# Side-chain variants of a minibinder against a STAS domain-containing protein

A surface that mixes hydrophobic and charged side chains poses a chemical problem: a binder must cover the nonpolar groups without stripping water from charges it cannot pair. The target here, a STAS domain-containing protein from Nocardiopsaceae, presents such a site, largely on helices.

Target sequence: MKQPTQIVAKVDYIGRGAVVTVPQSIEPWHTRCLREQLLWLLNERIEHLVIDFTPTLSCSSEMREVLERVHTRTQARGIGLSLVLSAESPAAKALEQTGLPRLLRTYADRAEAEGRLQESAAPPESAGSAVPTPRGGGPVARAS

Starting 81-residue minibinder: GLSRRFARDIARRFARFLKEARRKARNRNERFEDYLEFRQEILEELGGENEEAVDDLLQAFIEYFDFDDDEELEEIAREFA

In silico complex, binder last:
């Protein structure tokens, strides 16, 4: 009855980030495997995580919870989180209830997301401090 | 759920796994594959009714543990026991 944990998504490391390609369909029992894979990646010294739903035709309701958990952990670790998600796709409709596509940088095109990650590999002395900080700046987690 | 002794044992085995994985010259995808083998070995040893608790514990390790600080791992295990 038990399914062994398995790799459910392809990971590409680009610049100082990673792009995770979510497969065509995610069954509920695969969702736990994907959650584990995504959370593991946050420990692999990346500065940005891109989750690419381009091939994805359906998502379970559990995927919404996984993305909310991953988002919380990326915020806690100071890792950027972005999506590749076509507005017309069934995955976009499934994810709208989370609000995440409107909160996060969302690309319609994987190539654009990859280009942004390549920019993060620029040498430190040429990396301007001009990376725009959102005007509202996210709240910083406070230790009490 | 798992007893405090078992959780601590799993934490120590996970810490040993991480030290070995960092010592090897492996790329980041290969480290996750090695973790999946480690995970399967733990589940096979405990088997049966403990598998969900072991899954939850390992998830907590991955989610909250800083891989660069193995002393935290035993503290997480105490909190989950």
């Amino acid at each position: 009855m038990k399914q062994p944990t398995q790799i459910v998504a392809k990971v590409d490391y680009i610049g100082r980030g990673a792009v995770v390609t979510v497969p065509q369909s995610i069954e509920p029992w695969h969702t736990r495997c994907l959650r584990e894979q995504l959370l593991w990646l946050l420990n692999e010294r990346i500065e940005h995580l891109v989750i690419d739903f381009t091939p994805t035709l359906s998502c379970s309701s559990e995927m919404r919870e996984v993305l909310e958990r991953v988002h919380t952990r990326t915020q806690a670790r100071g890792i950027g989180l972005s999506l590749v998600l076509s507005a017309e796709s069934p995955a976009a409709k499934a994810l709208e209830q989370t609000g995440l596509p409107r909160l996060l940088r969302t690309y319609a095109d994987r190539a654009e997301a990859e280009g942004r990650l390549q920019e993060s590999a620029a040498p430190p002395e040429s990396a301007g401090s001009a990376v725009p900080t959102p005007r509202g700046g996210g709240p910083v987690a406070r230790a009490s | 759920g798992l007893s405090r002794r078992f959780a601590r044992d799993i934490a120590r085995r996970f810490a040993r796994f991480l030290k070995e994985a960092r010592r090897k010259a492996r790329n980041r995808n290969e480290r996750f594959e090695d973790y999946l083998e480690f995970r399967q070995e733990i589940l096979e040893e405990l088997g049966g009714e403990n598998e969900e608790a072991v899954d939850d514990l390992l998830q907590a390790f991955i989610e909250y543990f800083d891989f660069d600080d193995d002393e935290e791992l035993e503290e997480i295990a105490r909190e989950f026991a």

All structures and binding outcomes described here are computed, not measured. Each variant mutates the parent, the best binder at that point, and is carried forward only where stated.

## 1. Tyr35 to Ala

Tyr35 to Ala, in binder helix 2, is flagged as probably binding far more loosely than the parent. The tyrosine hydrogen-bonds to target Glu36 and packs against it and Trp40. With alanine, the binder cannot be placed reliably, suggesting that the ring supports the interface.

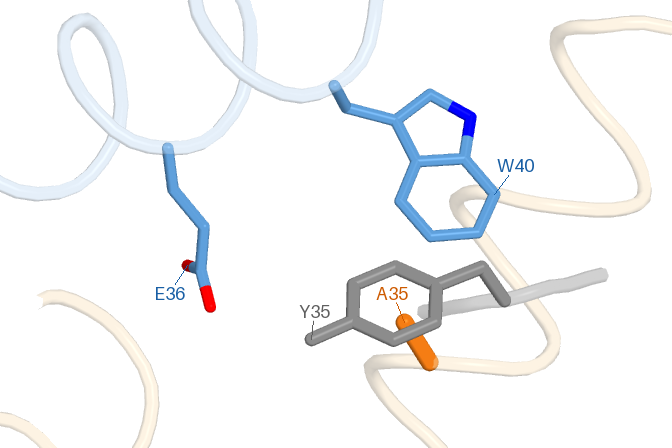
Tyr35 to Ala, with the old side chain in gray, the new one in orange and target Glu36 and Trp40 in blue. These views use one predicted model apiece and draw its polar contacts as dashes; only those that persist from model to model count as bonds in the text.

## 2. Glu33 to Asp

Should the binder carry Glu33 to Asp in helix 2, its predicted affinity holds about steady. The shorter acid gives up packing against target Ile7, a contact that appears dispensable.

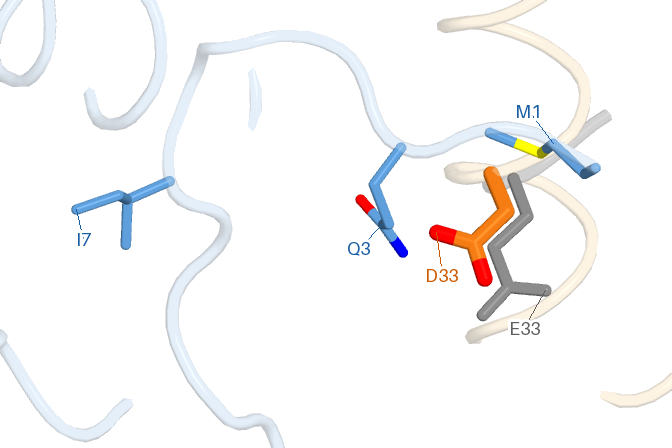
Glu33 to Asp, with target Met1, Gln3 and Ile7.

## 3. Tyr35 to Phe

Tyr35 to Phe leaves the modelled hold on the target much as it was. The hydrogen bond to target Glu36 disappears, and binder Gln59 forms one instead. The ring still meets target Trp40 and, given the alanine result, seems to matter more than the hydroxyl.

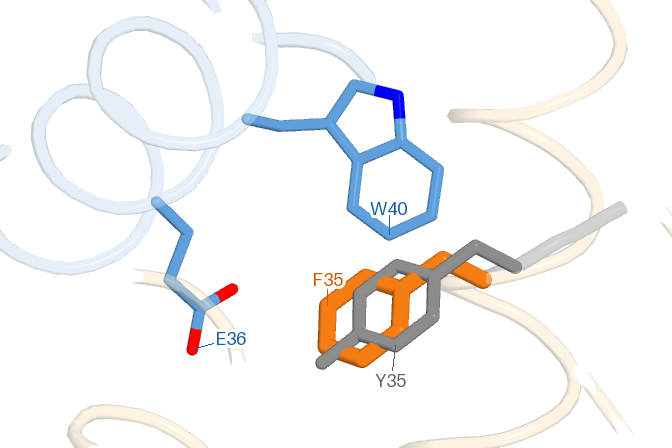
Tyr35 to Phe, with target Glu36 and Trp40.

## 4. Gln40 to Asn

The binder is modified through Gln40 to Asn in helix 2, and its predicted affinity falls sharply. Glutamine has no persistent target contact, while asparagine grazes target Pro4 and Thr5. Elsewhere, binder Tyr35 and Ile62 stop packing against target Glu36, and binder Glu63 loses its salt bridge to target Arg35, so the damage may be indirect.

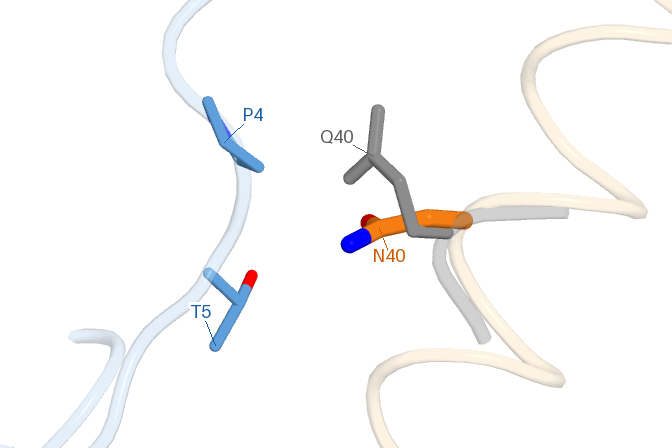
Gln40 to Asn near target Pro4 and Thr5, with the parent overlaid on the new pose.

## 5. Tyr35 to Phe and Phe67 to Ser

Tyr35 to Phe with Phe67 to Ser is predicted to bind more loosely than the parent. Phe35 still packs against target Glu36 and Trp40, but loop residue 67 loses target Trp40 and Asn43. Since Phe35 alone is about neutral, the small, polar serine is the likelier cause.

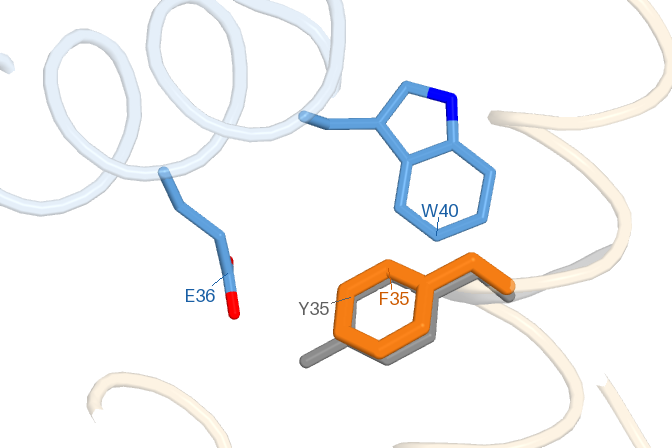
Tyr35 to Phe, with target Glu36 and Trp40.

## 6. Arg28 to Ala

If the binder carries Arg28 to Ala in helix 2, its affinity is expected to fall. Arginine lies against target Tyr13 and Glu44 and hydrogen-bonds to the Glu44 backbone, whereas alanine only brushes this patch. New contacts elsewhere, including a salt bridge from binder Asp66 to target Arg77, apparently do not compensate.

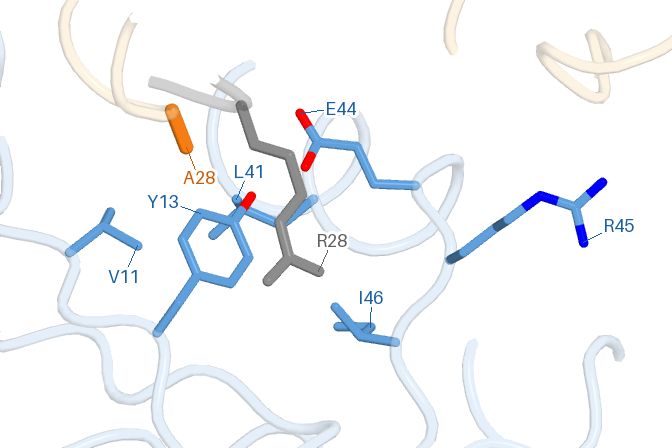
Arg28 to Ala, with target residues including Tyr13, Leu41 and Glu44.

## 7. Gln40 to Phe

Gln40 to Phe leaves the predicted hold far looser than the parent's. No dependable binding arrangement emerges. Because the glutamine has no stable target contact to lose, the contacts do not explain this result.

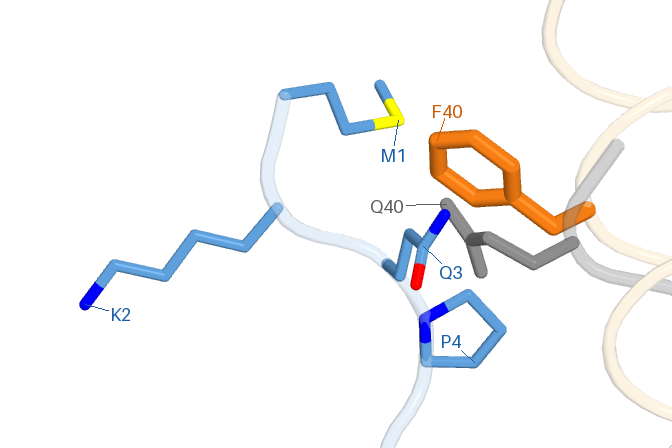
Gln40 to Phe, with target Met1, Lys2, Gln3 and Pro4.

## 8. Arg31 to Leu and Gln40 to Val

Helix 2 is modified through Arg31 to Leu and Gln40 to Val, and computed affinity drops steeply. Leucine cannot reproduce the Arg31 salt bridge to target Glu44, and β-branched valine generally suits helices poorly. The binder's placement becomes uncertain, and either mutation could be responsible.

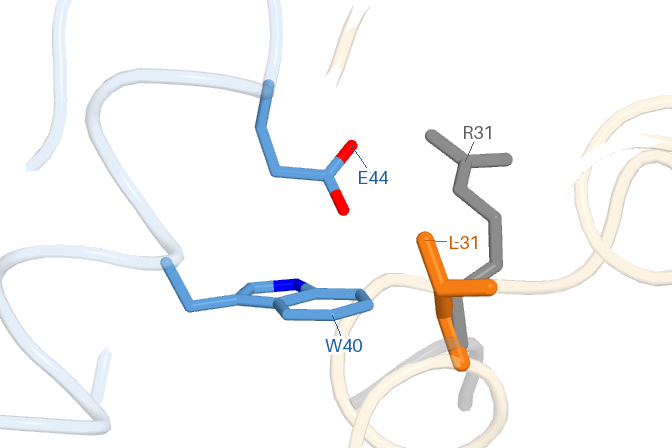
Arg31 to Leu near target Trp40 and Glu44, with the variant overlaid on the parent's pose.

## 9. Leu18 to Ala

Leu18 to Ala, in helix 1, is flagged as probably much looser in binding than the parent. Leucine rests against target Trp40, while alanine makes no lasting contact. Hydrophobic cover for the large indole ring therefore seems important, although the salt bridge from binder Glu63 to target Arg35 is also lost.

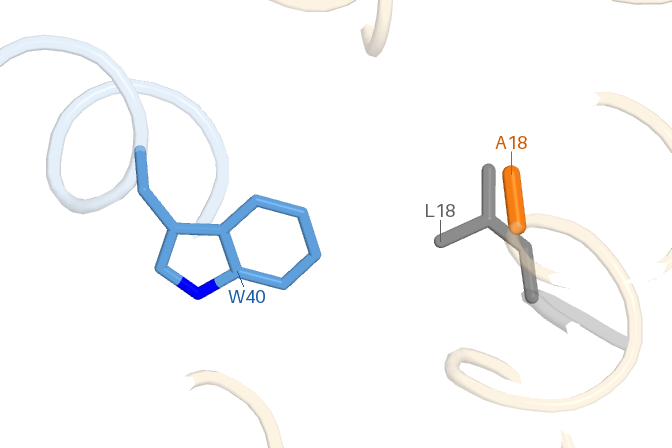
Leu18 to Ala, with target Trp40.

## 10. Gln59 to Asn

Should helix 3 carry Gln59 to Asn, predicted affinity stays roughly level. Glutamine hydrogen-bonds to target Arg35 and packs against Glu36. The shorter amide scarcely reaches either, implying that these contacts add little.

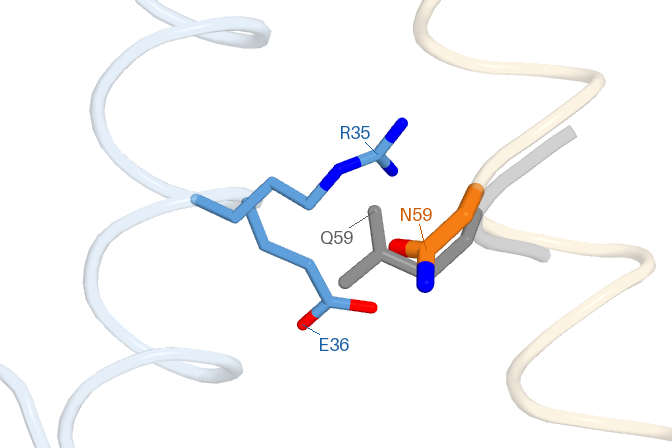
Gln59 to Asn near target Arg35 and Glu36, with the parent overlaid on the new pose.

## 11. Arg28 to Phe

Arg28 to Phe leaves the modelled hold far looser, with no reliable placement on the target. A rigid phenyl ring cannot donate arginine's hydrogen bond to the target Glu44 backbone. Together with the alanine result, this suggests a preference for a long, flexible donor.

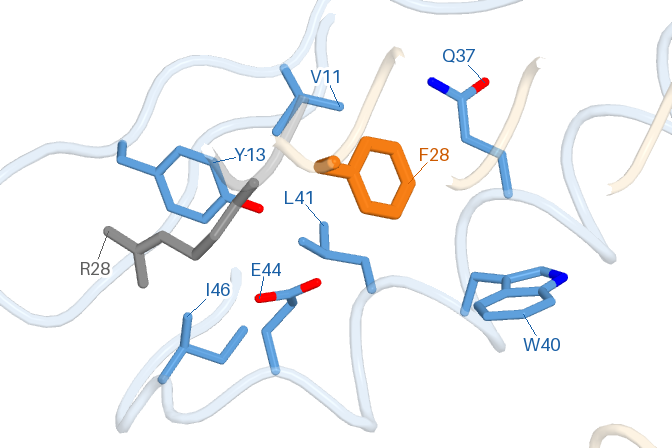
Arg28 to Phe, with target residues including Tyr13, Trp40 and Glu44.

## 12. Phe67 to Thr

The binder's loop is altered through Phe67 to Thr, and predicted affinity falls. Like serine, threonine fails to keep the packing against target Trp40 and Asn43, which supports a role for the large ring.

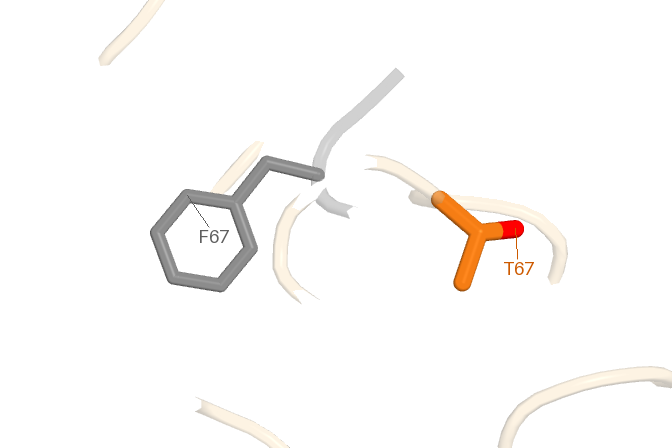
Phe67 to Thr, with the parent overlaid on the new pose and no target residue near enough to draw.

## 13. Gln59 to Glu

Gln59 to Glu is predicted to bind more tightly than the parent. The hydrogen bond to target Arg35 becomes a salt bridge, replacing the one from binder Glu63, and Glu59 packs against target Arg35 and Leu39. Since the two neutral amides perform alike, charge is the likely benefit. This variant becomes the parent.

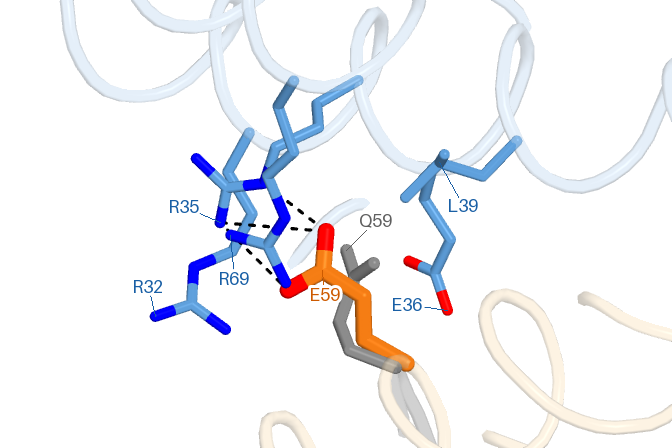
Gln59 to Glu, with target Arg32, Arg35, Glu36, Leu39 and Arg69.

## 14. Asp55 to Leu and Tyr64 to Phe

Should helix 3 carry Asp55 to Leu and Tyr64 to Phe, affinity is expected to rise. Asp55 hardly meets target Arg32, whereas Leu55 packs against it and adds a backbone hydrogen bond. Either ring at position 64 lies against target Arg73. Leucine may suit arginine's aliphatic stem, but neither mutation is tested alone. Both join Glu59 in the new parent.

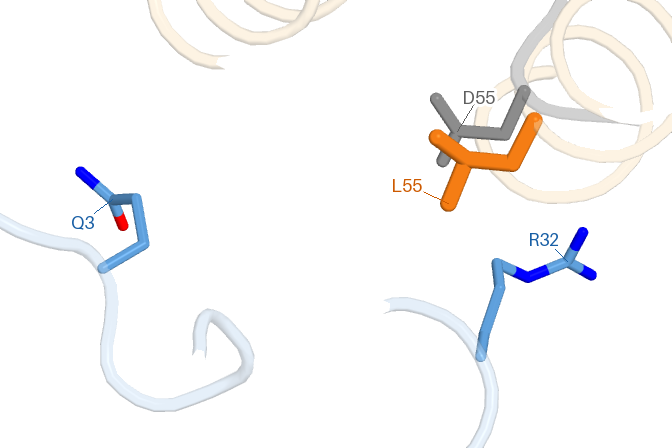
Asp55 to Leu, with target Gln3 and Arg32.

## 15. Gln40 to Ser

Gln40 to Ser leaves the predicted hold essentially unchanged. In this parent, Gln40 packs against target Gln3, and serine trades that contact for a hydrogen bond to target Gln6. Why serine is tolerated when asparagine is not remains unclear, particularly as their parents differ.

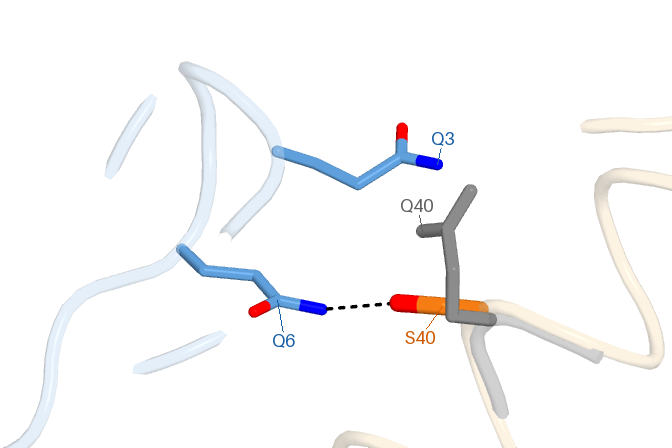
Gln40 to Ser, with target Gln3 and Gln6.

## 16. Glu63 to Phe

Helix 3 is modified through Glu63 to Phe, and computed affinity holds about steady. Both side chains pack against target Leu39, Arg69 and Arg73. With binder Glu59 now pairing with target Arg35, a charge at position 63 appears unnecessary.

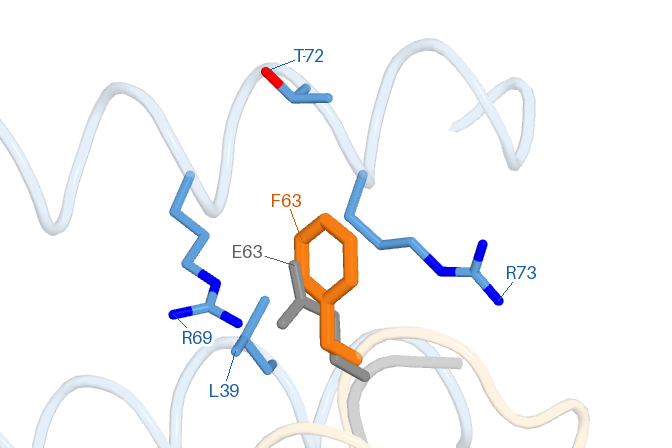
Glu63 to Phe, with target Leu39, Arg69, Thr72 and Arg73.

## 17. Arg28 to Leu and Phe67 to Leu

Arg28 to Leu with Phe67 to Leu is predicted to give looser binding than the parent. Leu28 contacts target Trp40, Asn43 and Glu44 but gives up Tyr13, while Leu67 loses the ring's packing against target Trp40 and Asn43. The salt bridge from binder Arg31 to target Glu44 also breaks. The mutations' effects cannot be separated.

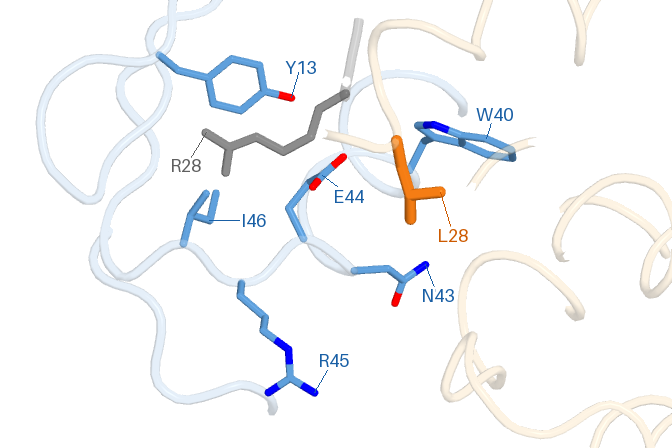
Arg28 to Leu, with target residues including Tyr13, Trp40, Asn43 and Glu44.

## 18. Ile62 to Lys and Phe64 to Tyr

If helix 3 carries Ile62 to Lys and Phe64 to Tyr, predicted affinity falls steeply. Lys62 gains a salt bridge to target Glu36 but lacks isoleucine's packing against target Leu39 and backbone hydrogen bond to Asn43. Tyr64 loses contact with target Arg73. Placing a charge in a hydrophobic patch is a plausible cost, though this variant does not isolate it.

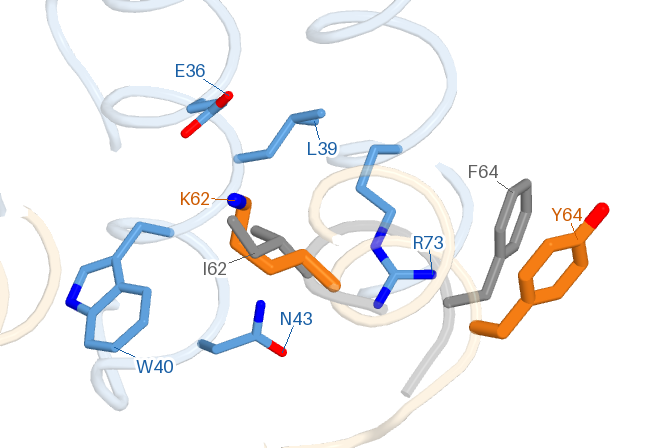
Ile62 to Lys and Phe64 to Tyr, with target Glu36, Leu39, Trp40, Asn43 and Arg73.

## What the predictions favor

The best design is variant 14, which carries Asp55 to Leu, Gln59 to Glu and Tyr64 to Phe and is predicted to bind far better than the starting design.

Final sequence: GLSRRFARDIARRFARFLKEARRKARNRNERFEDYLEFRQEILEELGGENEEAVLDLLEAFIEFFDFDDDEELEEIAREFA

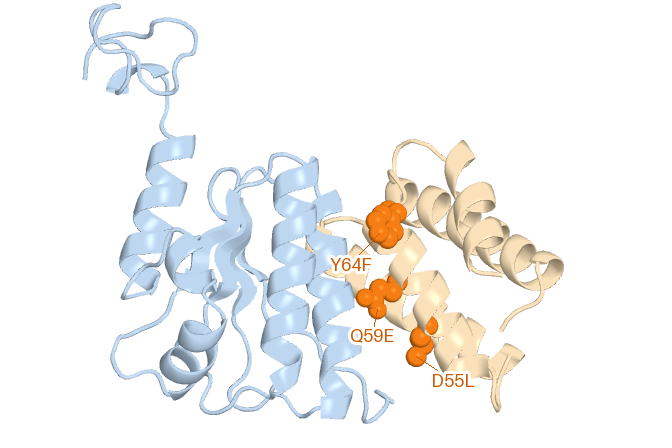
The final complex, with the target in pale blue, the binder in pale orange and mutated side chains as orange spheres.

The predictions favor large nonpolar side chains around target Trp40, supplied in the confidently modelled interface by binder Phe14, Leu18, Phe32, Tyr35, Ile62 and Phe67. Single mutations support leucine at 18, either tyrosine or phenylalanine at 35, and phenylalanine at 67.

Around this core, they favor binder Arg28 beside target Tyr13 and Glu44, and binder Glu59, which in the final model pairs with target Arg32, Arg35 and Arg69. Binder Leu55 and Phe64, lying against target Arg32 and Arg73, are favored as a pair. The binder tolerates Asp33, Ser40 and Phe63 in the parents tested.

The predictions disfavor small side chains at binder positions 18, 35 and 67, alanine or phenylalanine at 28, and asparagine or phenylalanine at 40. Leucine at 31, valine at 40 and lysine at 62 are also suspect, though each is seen only alongside another mutation.